User: The target is a PepSY domain-containing protein from an unclassified Sphingomonas.

Target sequence: MKTLALIATGLMIAPAPARADQPGQDWISIGQAERVLHREGYRLIEIEPEDDHWEGEATRHGRTWDFRMSPKTGRIIAMEPDTD

Starting antibody Fv, numbered sequentially along each chain: VH: DVQLQESGPSLVKPSQTLSLTCSVTGDSVTDDFWSWIRKFPGNRLEYMGYVDVDGDAYYNPSLKSRISITRDTSKNQYYLDLNSVTTEDTATYYCANFSGEYWGQGTLVTVSA VL: DIVLTQSPATLSVTPGNSVSLSCRASQSVNNLLHWYQQKSHESPRLLIKYASFRESGIPSRFRGRGRGTRFRLSINSVETEDFGMYFCQQTHGNNSTFGGGTKLEIK

The predicted pose of the binder on its target:
Amino acid sequence: MKTLALIATGLMIAPAPARADQPGQDWISIGQAERVLHREGYRLIEIEPEDDHWEGEATRHGRTWDFRMSPKTGRIIAMEPDTD
Amino acid sequence: DVQLQESGPSLVKPSQTLSLTCSVTGDSVTDDFWSWIRKFPGNRLEYMGYVDVDGDAYYNPSLKSRISITRDTSKNQYYLDLNSVTTEDTATYYCANFSGEYWGQGTLVTVSA
Amino acid sequence: DIVLTQSPATLSVTPGNSVSLSCRASQSVNNLLHWYQQKSHESPRLLIKYASFRESGIPSRFRGRGRGTRFRLSINSVETEDFGMYFCQQTHGNNSTFGGGTKLEIK
Repeated sequence: MKTLALIATGLMIAPAPARADQPGQDWISIGQAERVLHREGYRLIEIEPEDDHWEGEATRHGRTWDFRMSPKTGRIIAMEPDTD
Repeated sequence: DVQLQESGPSLVKPSQTLSLTCSVTGDSVTDDFWSWIRKFPGNRLEYMGYVDVDGDAYYNPSLKSRISITRDTSKNQYYLDLNSVTTEDTATYYCANFSGEYWGQGTLVTVSA
Repeated sequence: DIVLTQSPATLSVTPGNSVSLSCRASQSVNNLLHWYQQKSHESPRLLIKYASFRESGIPSRFRGRGRGTRFRLSINSVETEDFGMYFCQQTHGNNSTFGGGTKLEIK
């Protein structure tokens, strides 16, 4: 079993195992979310819908980033280097 | 309303360079990642490579010595060059965005003496 | 390269029945596994992204599932327009790859 990478390791909260929550009907599509990331130069390597955001990992120039994205607008809420 | 259209020769002689153009409308070539894919006789698909928003290209290792993918942002086009072709490069060539949402119609290129 | 193995190579079905198509990856691709349909003389049509998310306009009878190395595409109550080739694609590795395809044909 692979748990989600502890993106917020500073919070010391163990995340529940990743489950495919369903995106809401008024969410942007996963393809639209991917295109938002591409426009900023990120290649998607993992994405999940969470209760109120898209969450995942992307790569750019050989470096991995953890992101969160607003579900209705596609605005990138957080983009942090993955320190794995 | 994004549309892609391949153009280029339908017949290329062995040892020559195959050069194809993809014209993009409805989006800017600088705003997405753009791919080339080919389909061989017998329905086998091969991913050839893509160019990212910075203009950096990434290639299938089996083609890396012969392939170039480039773009011209002023024309909103991107290109495939495949050097030193053989009859085994006969295929239908597609341009597509990386995510696979938009595809050109495909162009059959035959490599024959 | 990550090898995708699709099975069966050919699947014969009477319209109205349901089928399940398999795609197995040689190593984990997380959920970066996508399904396409291609009919004769057409370009590939994206059906499912990220293992389970249907693209806009794709009928609900198409459902995808899986994660890691094992993936399935289900078609409930196959219709005559569903016959054709089906391909899986992974985009997790540095080089994207396609499976060899499953031909869905009328029984």

The structures and binding effects discussed here may be plausible, but they are computed rather than measured.

What does light-chain L32->N's bulky alternative, L32->F, do?

Model: The F32 mutant scores below the starting design, which remains the current lead. In CDR-L1, L32 rests against target I45. The larger ring reaches target L44 and E46 as well, but light-chain R67 loses its salt bridge to E46. Extra bulk may disturb the polar contacts nearby.

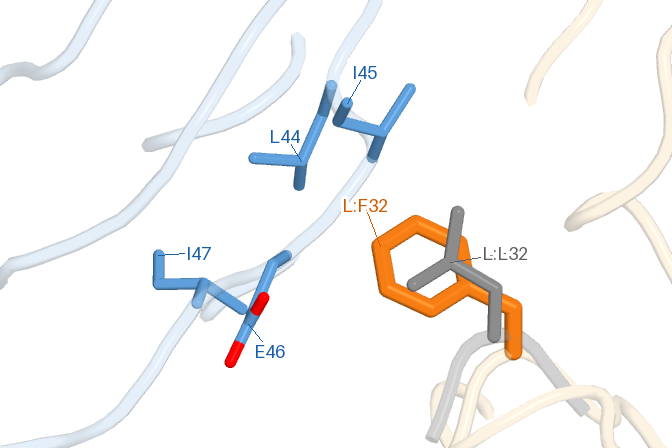
Light-chain L32->F beside target L44, I45, E46 and I47, with the old side chain gray, the new one orange and target residues blue. In every panel, a dashed line is a polar contact in that particular model; the text follows the consensus of the predictions, so the two can differ.

User: And light-chain L32->N?

Model: It scores above the start and becomes the current lead. N32 still touches target I45 and adds a hydrogen bond to its backbone, suggesting that a small amide suits this strand. Elsewhere, heavy-chain V53 meets target R39, while heavy-chain D54 loses its bond to target H61.

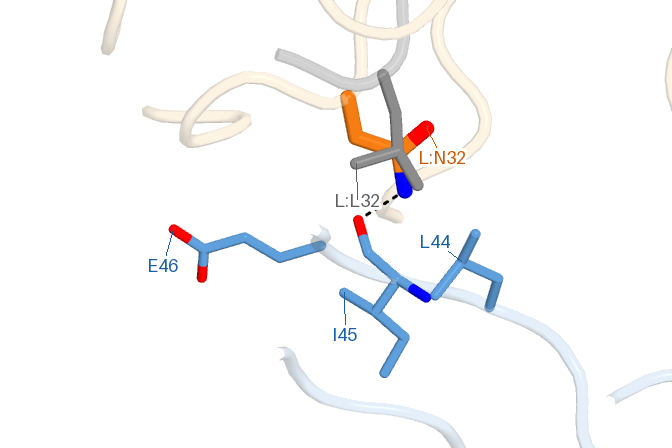
Light-chain L32->N beside target L44, I45 and E46.

User: What about heavy-chain F98->Y?

Model: This mutant scores about level with the current lead and is not kept. Either ring at this CDR-H3 position lies against target H38 and R43, and the hydroxyl adds no contact.

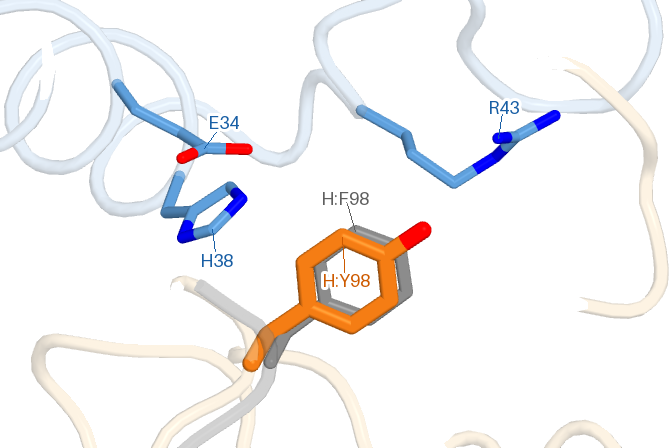
Heavy-chain F98->Y near target E34, H38 and R43.

User: How do heavy-chain F33->W and S99->Y fare with light-chain N31->A and H92->V?

Model: Together they score far below the current lead. Before, heavy-chain F33 covers target H38 and G41 through R43, and heavy-chain S99 bonds to target E34. Light-chain N31 bonds to target I47 and E48, and light-chain H92 touches target I45. The mutant cannot be placed reliably, so there are no new contacts to explain the drop.

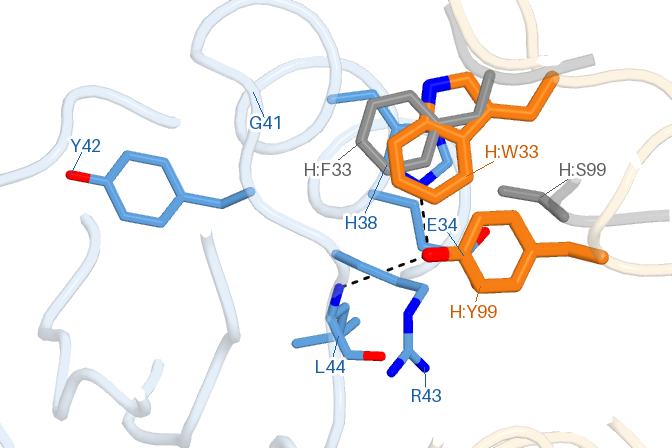
Heavy-chain F33->W and S99->Y with target E34, H38 and G41 through L44.

User: What happens with light-chain H92->I and G93->T?

Model: The pair scores above the current lead and is carried forward. In CDR-L3, I92 keeps the contact with target I45 and adds a backbone hydrogen bond to target R43, while T93 retains glycine's backbone bond to that arginine. Heavy-chain Y50 now bonds to it too. Fuller engagement of R43 may explain the gain, though neither change is isolated.

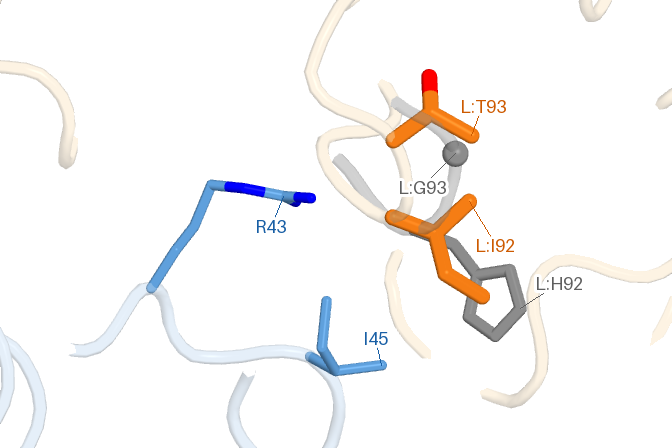
Light-chain H92->I and G93->T beside target R43 and I45.

User: And light-chain N31->S?

Model: It scores about the same, so the current lead stands. In CDR-L1, N31 hydrogen-bonds to target E48 and the I47 backbone, whereas serine bonds to target E46. Light-chain N30 loses its own bond to E46, and light-chain R67 its bridge to E48, so this polar network seems to tolerate rearrangement.

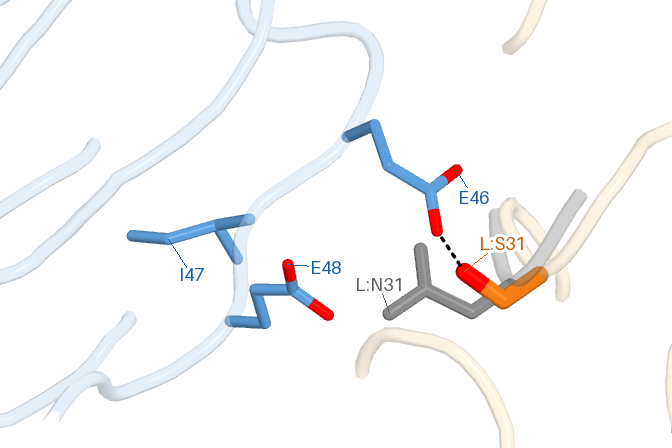
Light-chain N31->S near target E46, I47 and E48.

User: What about heavy-chain F33->T, V53->Q and E101->D, plus light-chain F53->K?

Model: That mutant scores far below the current lead. Heavy-chain V53 normally touches target R39, and heavy-chain E101 only grazes the target. Gone too are the heavy-chain F33 ring and the light-chain F53 ring, which lies against target P23, I30 and P49. Losing that nonpolar surface is a plausible cause, but no dependable binding arrangement emerges to support it.

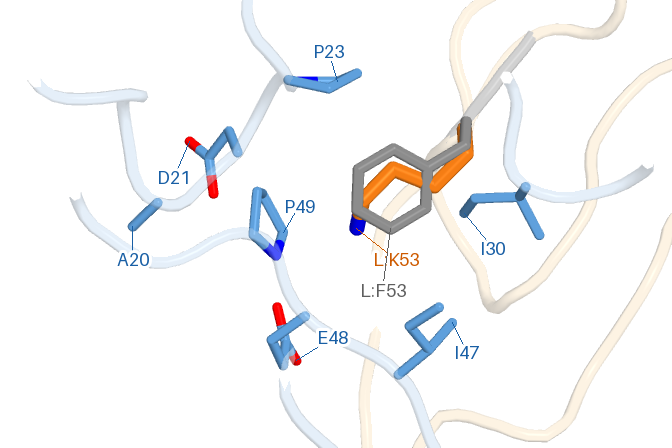
Light-chain F53->K, overlaid on the earlier design's pose, near target P23, I30, I47 and P49.

User: How about heavy-chain D54->E with light-chain N94->D?

Model: They score on a par with the current lead, and neither is kept. In CDR-H2, D54 hardly reaches target R60 and H61, while the longer glutamate forms a salt bridge and a hydrogen bond with them, respectively. Light-chain D94 turns a hydrogen bond with target R43 into a salt bridge. Light-chain N30 loses its bond to target E46, and the new charge pairs bring no net benefit.

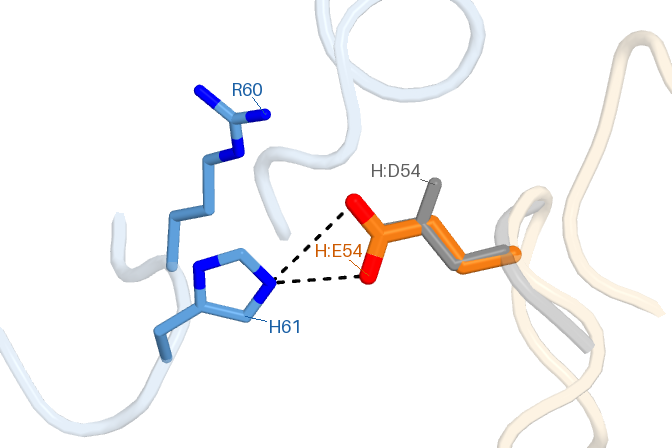
Heavy-chain D54->E beside target R60 and H61.

User: And heavy-chain D54->E with light-chain N30->G?

Model: Again the mutant scores level, leaving the current lead in place. Heavy-chain E54 bonds to target H61, while the glycine gives up light-chain N30's contacts with target E46. Either these contacts matter little or their effects cancel.

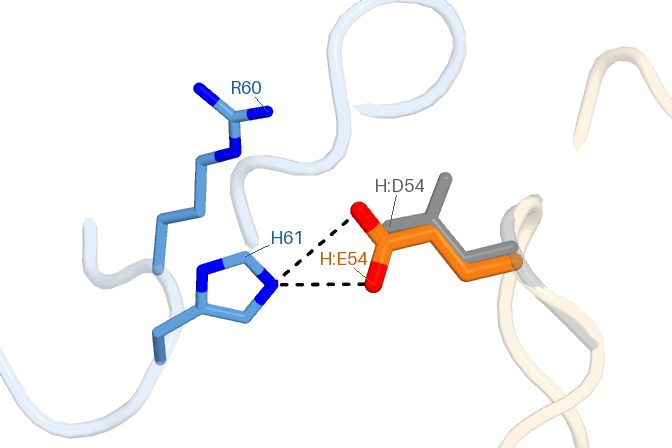
Heavy-chain D54->E with target R60 and H61.

User: What do heavy-chain D31->E, F33->M and Y102->F do with light-chain S52->N?

Model: They score below the current lead. In CDR-H1, E31 adds a salt bridge and a backbone bond to target R39, but M33 loses the ring's contact with target G41 and Y42. Heavy-chain D32 and S99 also lose their bonds to target H38 and E34. The other changed residues only skim the target before and after, so the losses around the helix probably outweigh the new bridge.

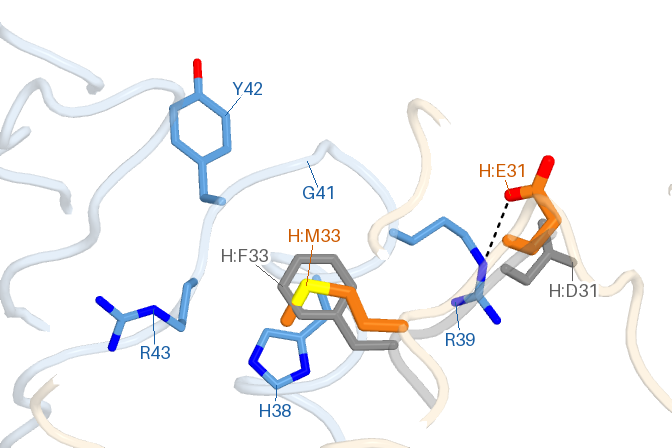
Heavy-chain F33->M and D31->E near target H38, R39, G41, Y42 and R43.

User: What does heavy-chain F98->Y do on this current lead?

Model: It scores about even and is set aside. Tyrosine rests against target H38 and R43 as phenylalanine does, while heavy-chain Y50 and light-chain N94 lose their bonds to R43.

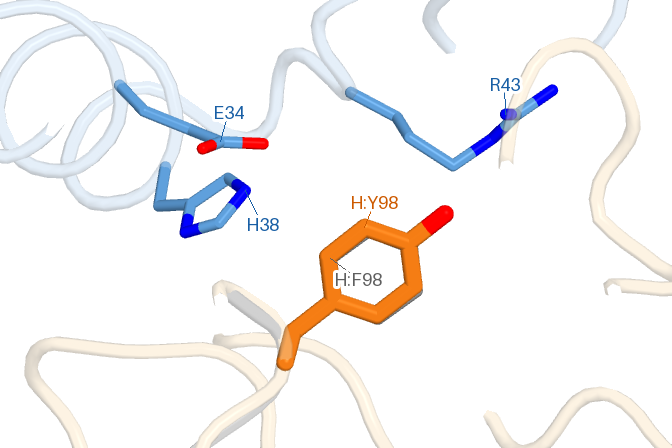
Heavy-chain F98->Y beside target E34, H38 and R43.

User: And heavy-chain F33->Y?

Model: This change scores below the current lead. The ring stays against target H38 and R43, but its close fit on target G41 and Y42 gives way to hydrogen bonds with their backbone. Heavy-chain Y50 and light-chain N31 lose bonds to target R43 and E48, respectively. The site seems to fit phenylalanine closely enough that even a hydroxyl unsettles its surroundings.

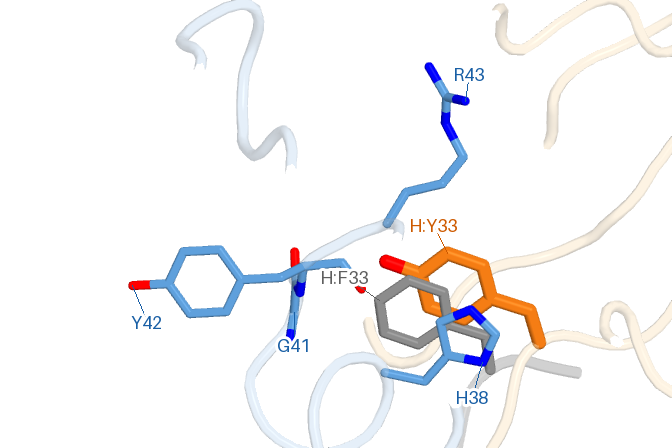
Heavy-chain F33->Y with target H38, G41, Y42 and R43.

User: What about heavy-chain Y50->D and F98->L with light-chain K49->Q and Y50->E?

Model: The combination scores far below the current lead. Light-chain K49 loses its salt bridge to target E34. Also gone is the light-chain Y50 ring, which contacts target I30, L44, E46 and I47 and bonds to E34. The antibody docks differently, with heavy-chain D50 pairing with target R35 and light-chain E50 close to the like-charged target E40. The removed side chains probably help set the original orientation.

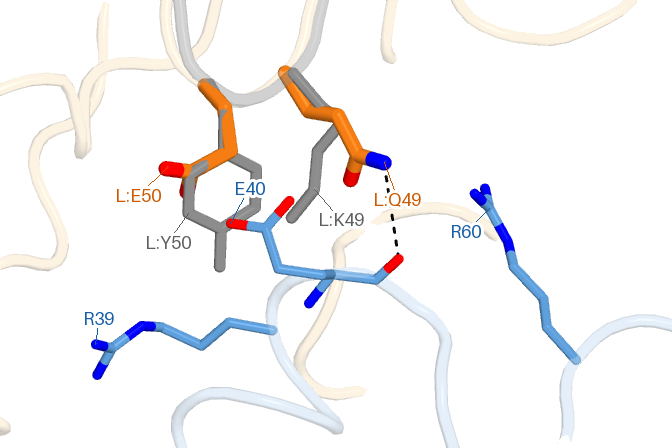
Light-chain Y50->E and K49->Q near target R39, E40 and R60, with the old binder overlaid on the new pose.

User: How do light-chain N32->F, F53->E, I92->H and N94->D fare?

Model: They score far below the current lead. F32 trades the bond to the target I45 backbone for broader surface contact. In CDR-L2, E53 keeps target I30 but loses P23 and P49, placing a charge by a nonpolar patch. Both are plausible costs, apparently not repaid by light-chain H92 bonding to the I45 backbone or light-chain D94 pairing with target R43.

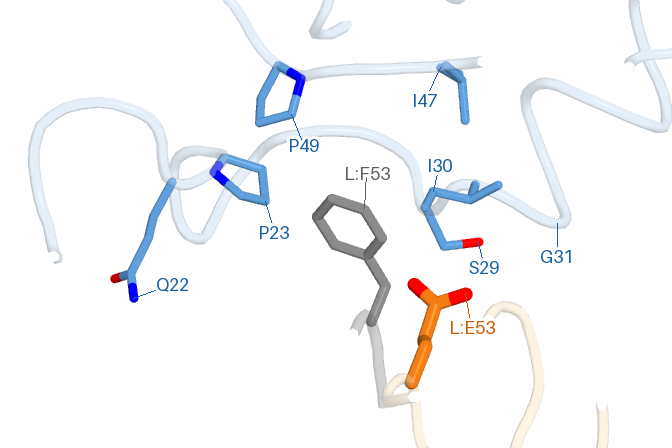
Light-chain F53->E near target P23, I30, I47 and P49.

User: And light-chain N31->H with Y50->N?

Model: This mutant scores far below the current lead. H31 loses the bonds to target I47 and E48 and merely brushes E46. In CDR-L2, N50 retains only target I30 from the tyrosine's broad footprint, and the antibody shifts. Since position 31 tolerates serine, the missing ring is the likelier cause, though it is not isolated.

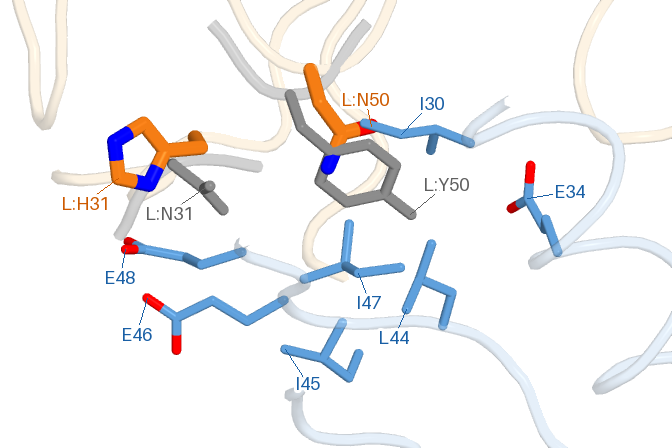
Light-chain Y50->N and N31->H with target I30, E34 and L44 through E48.

User: What about heavy-chain T30->A and F98->Y with light-chain T91->R and N94->D?

Model: This set scores above the current lead and replaces it. In CDR-L3, R91 keeps the backbone bond to target R43 and adds a salt bridge to target E34, while D94 pairs with R43. Heavy-chain Y98 now hydrogen-bonds to R43 too, and heavy-chain position 30 makes no lasting contact either way. F98->Y and N94->D appear earlier without a gain, which points toward R91, but the changes may cooperate.

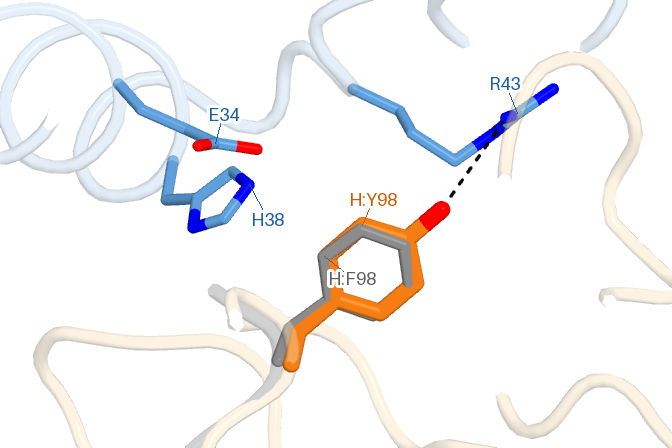
Heavy-chain F98->Y with target E34, H38 and R43.

User: How about heavy-chain D31->Q and V53->H with light-chain R91->E and I92->Y?

Model: The result scores below the current lead. Light-chain E91 puts a negative charge beside target E34 in place of the salt bridge, and light-chain Y92 loses contact with target I45. Heavy-chain Q31 loses a backbone bond to target R35, and heavy-chain H53 exchanges target H38 for G41. Repulsion likely contributes, especially as heavy-chain S99 and light-chain Y50 also lose their bonds to E34.

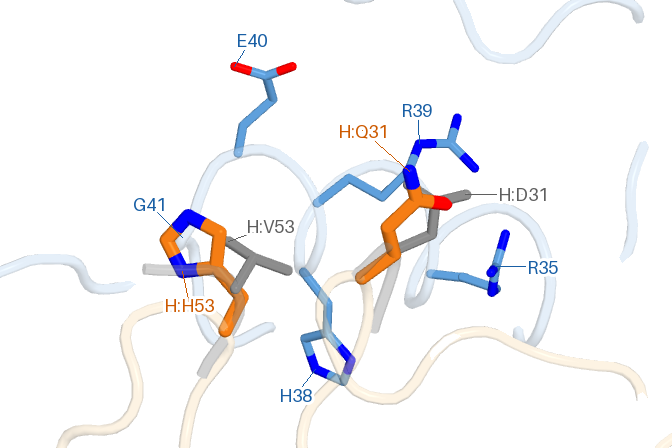
Heavy-chain V53->H and D31->Q near target R35 and H38 through G41.

User: And heavy-chain Y98->F with light-chain N31->A, I92->H and T93->G?

Model: It scores roughly level, so the current lead stays. Heavy-chain F98 lacks the bond to target R43, and light-chain A31 the bond to target I47. Light-chain H92 only grazes target R43 and I45, while G93 keeps its backbone bond. Heavy-chain D54 gains a salt bridge to target R60, but the contacts do not clearly explain why the losses cost so little.

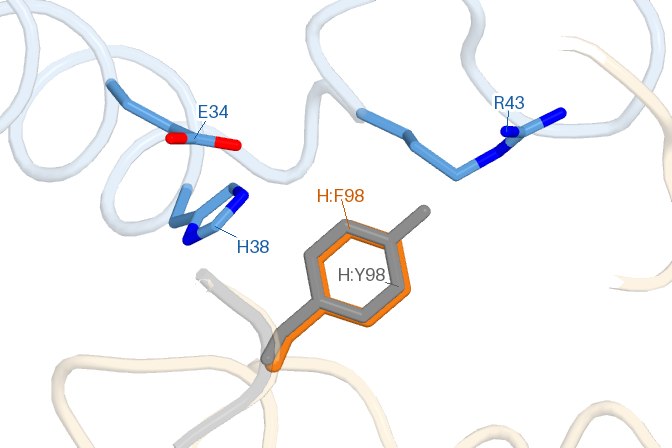
Heavy-chain Y98->F beside target E34, H38 and R43.

User: Which design comes out best overall?

Model: The one carrying heavy-chain T30->A and F98->Y with light-chain L32->N, T91->R, H92->I, G93->T and N94->D. In predicted binding, it scores far above the start.

Its sequence: VH: DVQLQESGPSLVKPSQTLSLTCSVTGDSVADDFWSWIRKFPGNRLEYMGYVDVDGDAYYNPSLKSRISITRDTSKNQYYLDLNSVTTEDTATYYCANYSGEYWGQGTLVTVSA VL: DIVLTQSPATLSVTPGNSVSLSCRASQSVNNNLHWYQQKSHESPRLLIKYASFRESGIPSRFRGRGRGTRFRLSINSVETEDFGMYFCQQRITDNSTFGGGTKLEIK

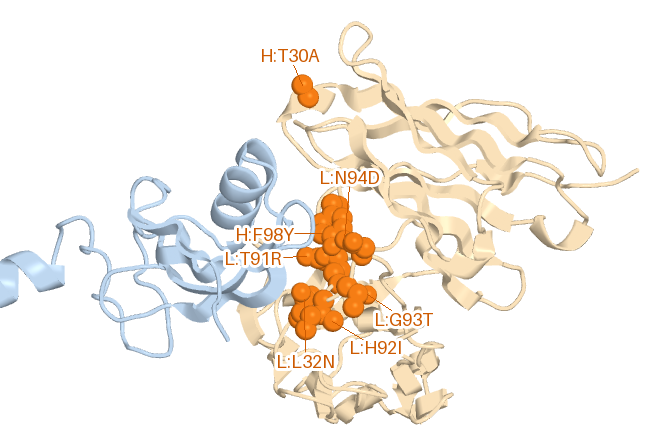
The whole final complex, with the target pale blue, the binder pale orange and side chains that differ from the start as orange spheres.

User: What does this target want from a binder?

Model: The predictions favor keeping aromatic rings at heavy-chain F33, over target H38 and G41 through R43, at light-chain Y50, over target I30, E34, L44 and I47, and at light-chain F53, over target P23, I30 and P49. Of these, only F33 is changed on its own.

Around the rings, they favor a small amide at light-chain 32 to bond with the target I45 backbone, and a CDR-L3 whose R91 pairs with target E34 while its backbone and D94 hold target R43. Light-chain 31 is more forgiving, and heavy-chain 98 accepts either F or Y.

They argue against a bulky ring at light-chain 32, replacing heavy-chain F33 even with tyrosine and, judging from combined changes, acidic residues at light-chain 50, 53 or 91. Extra polar contacts with target R60 and H61 show no clear predicted benefit.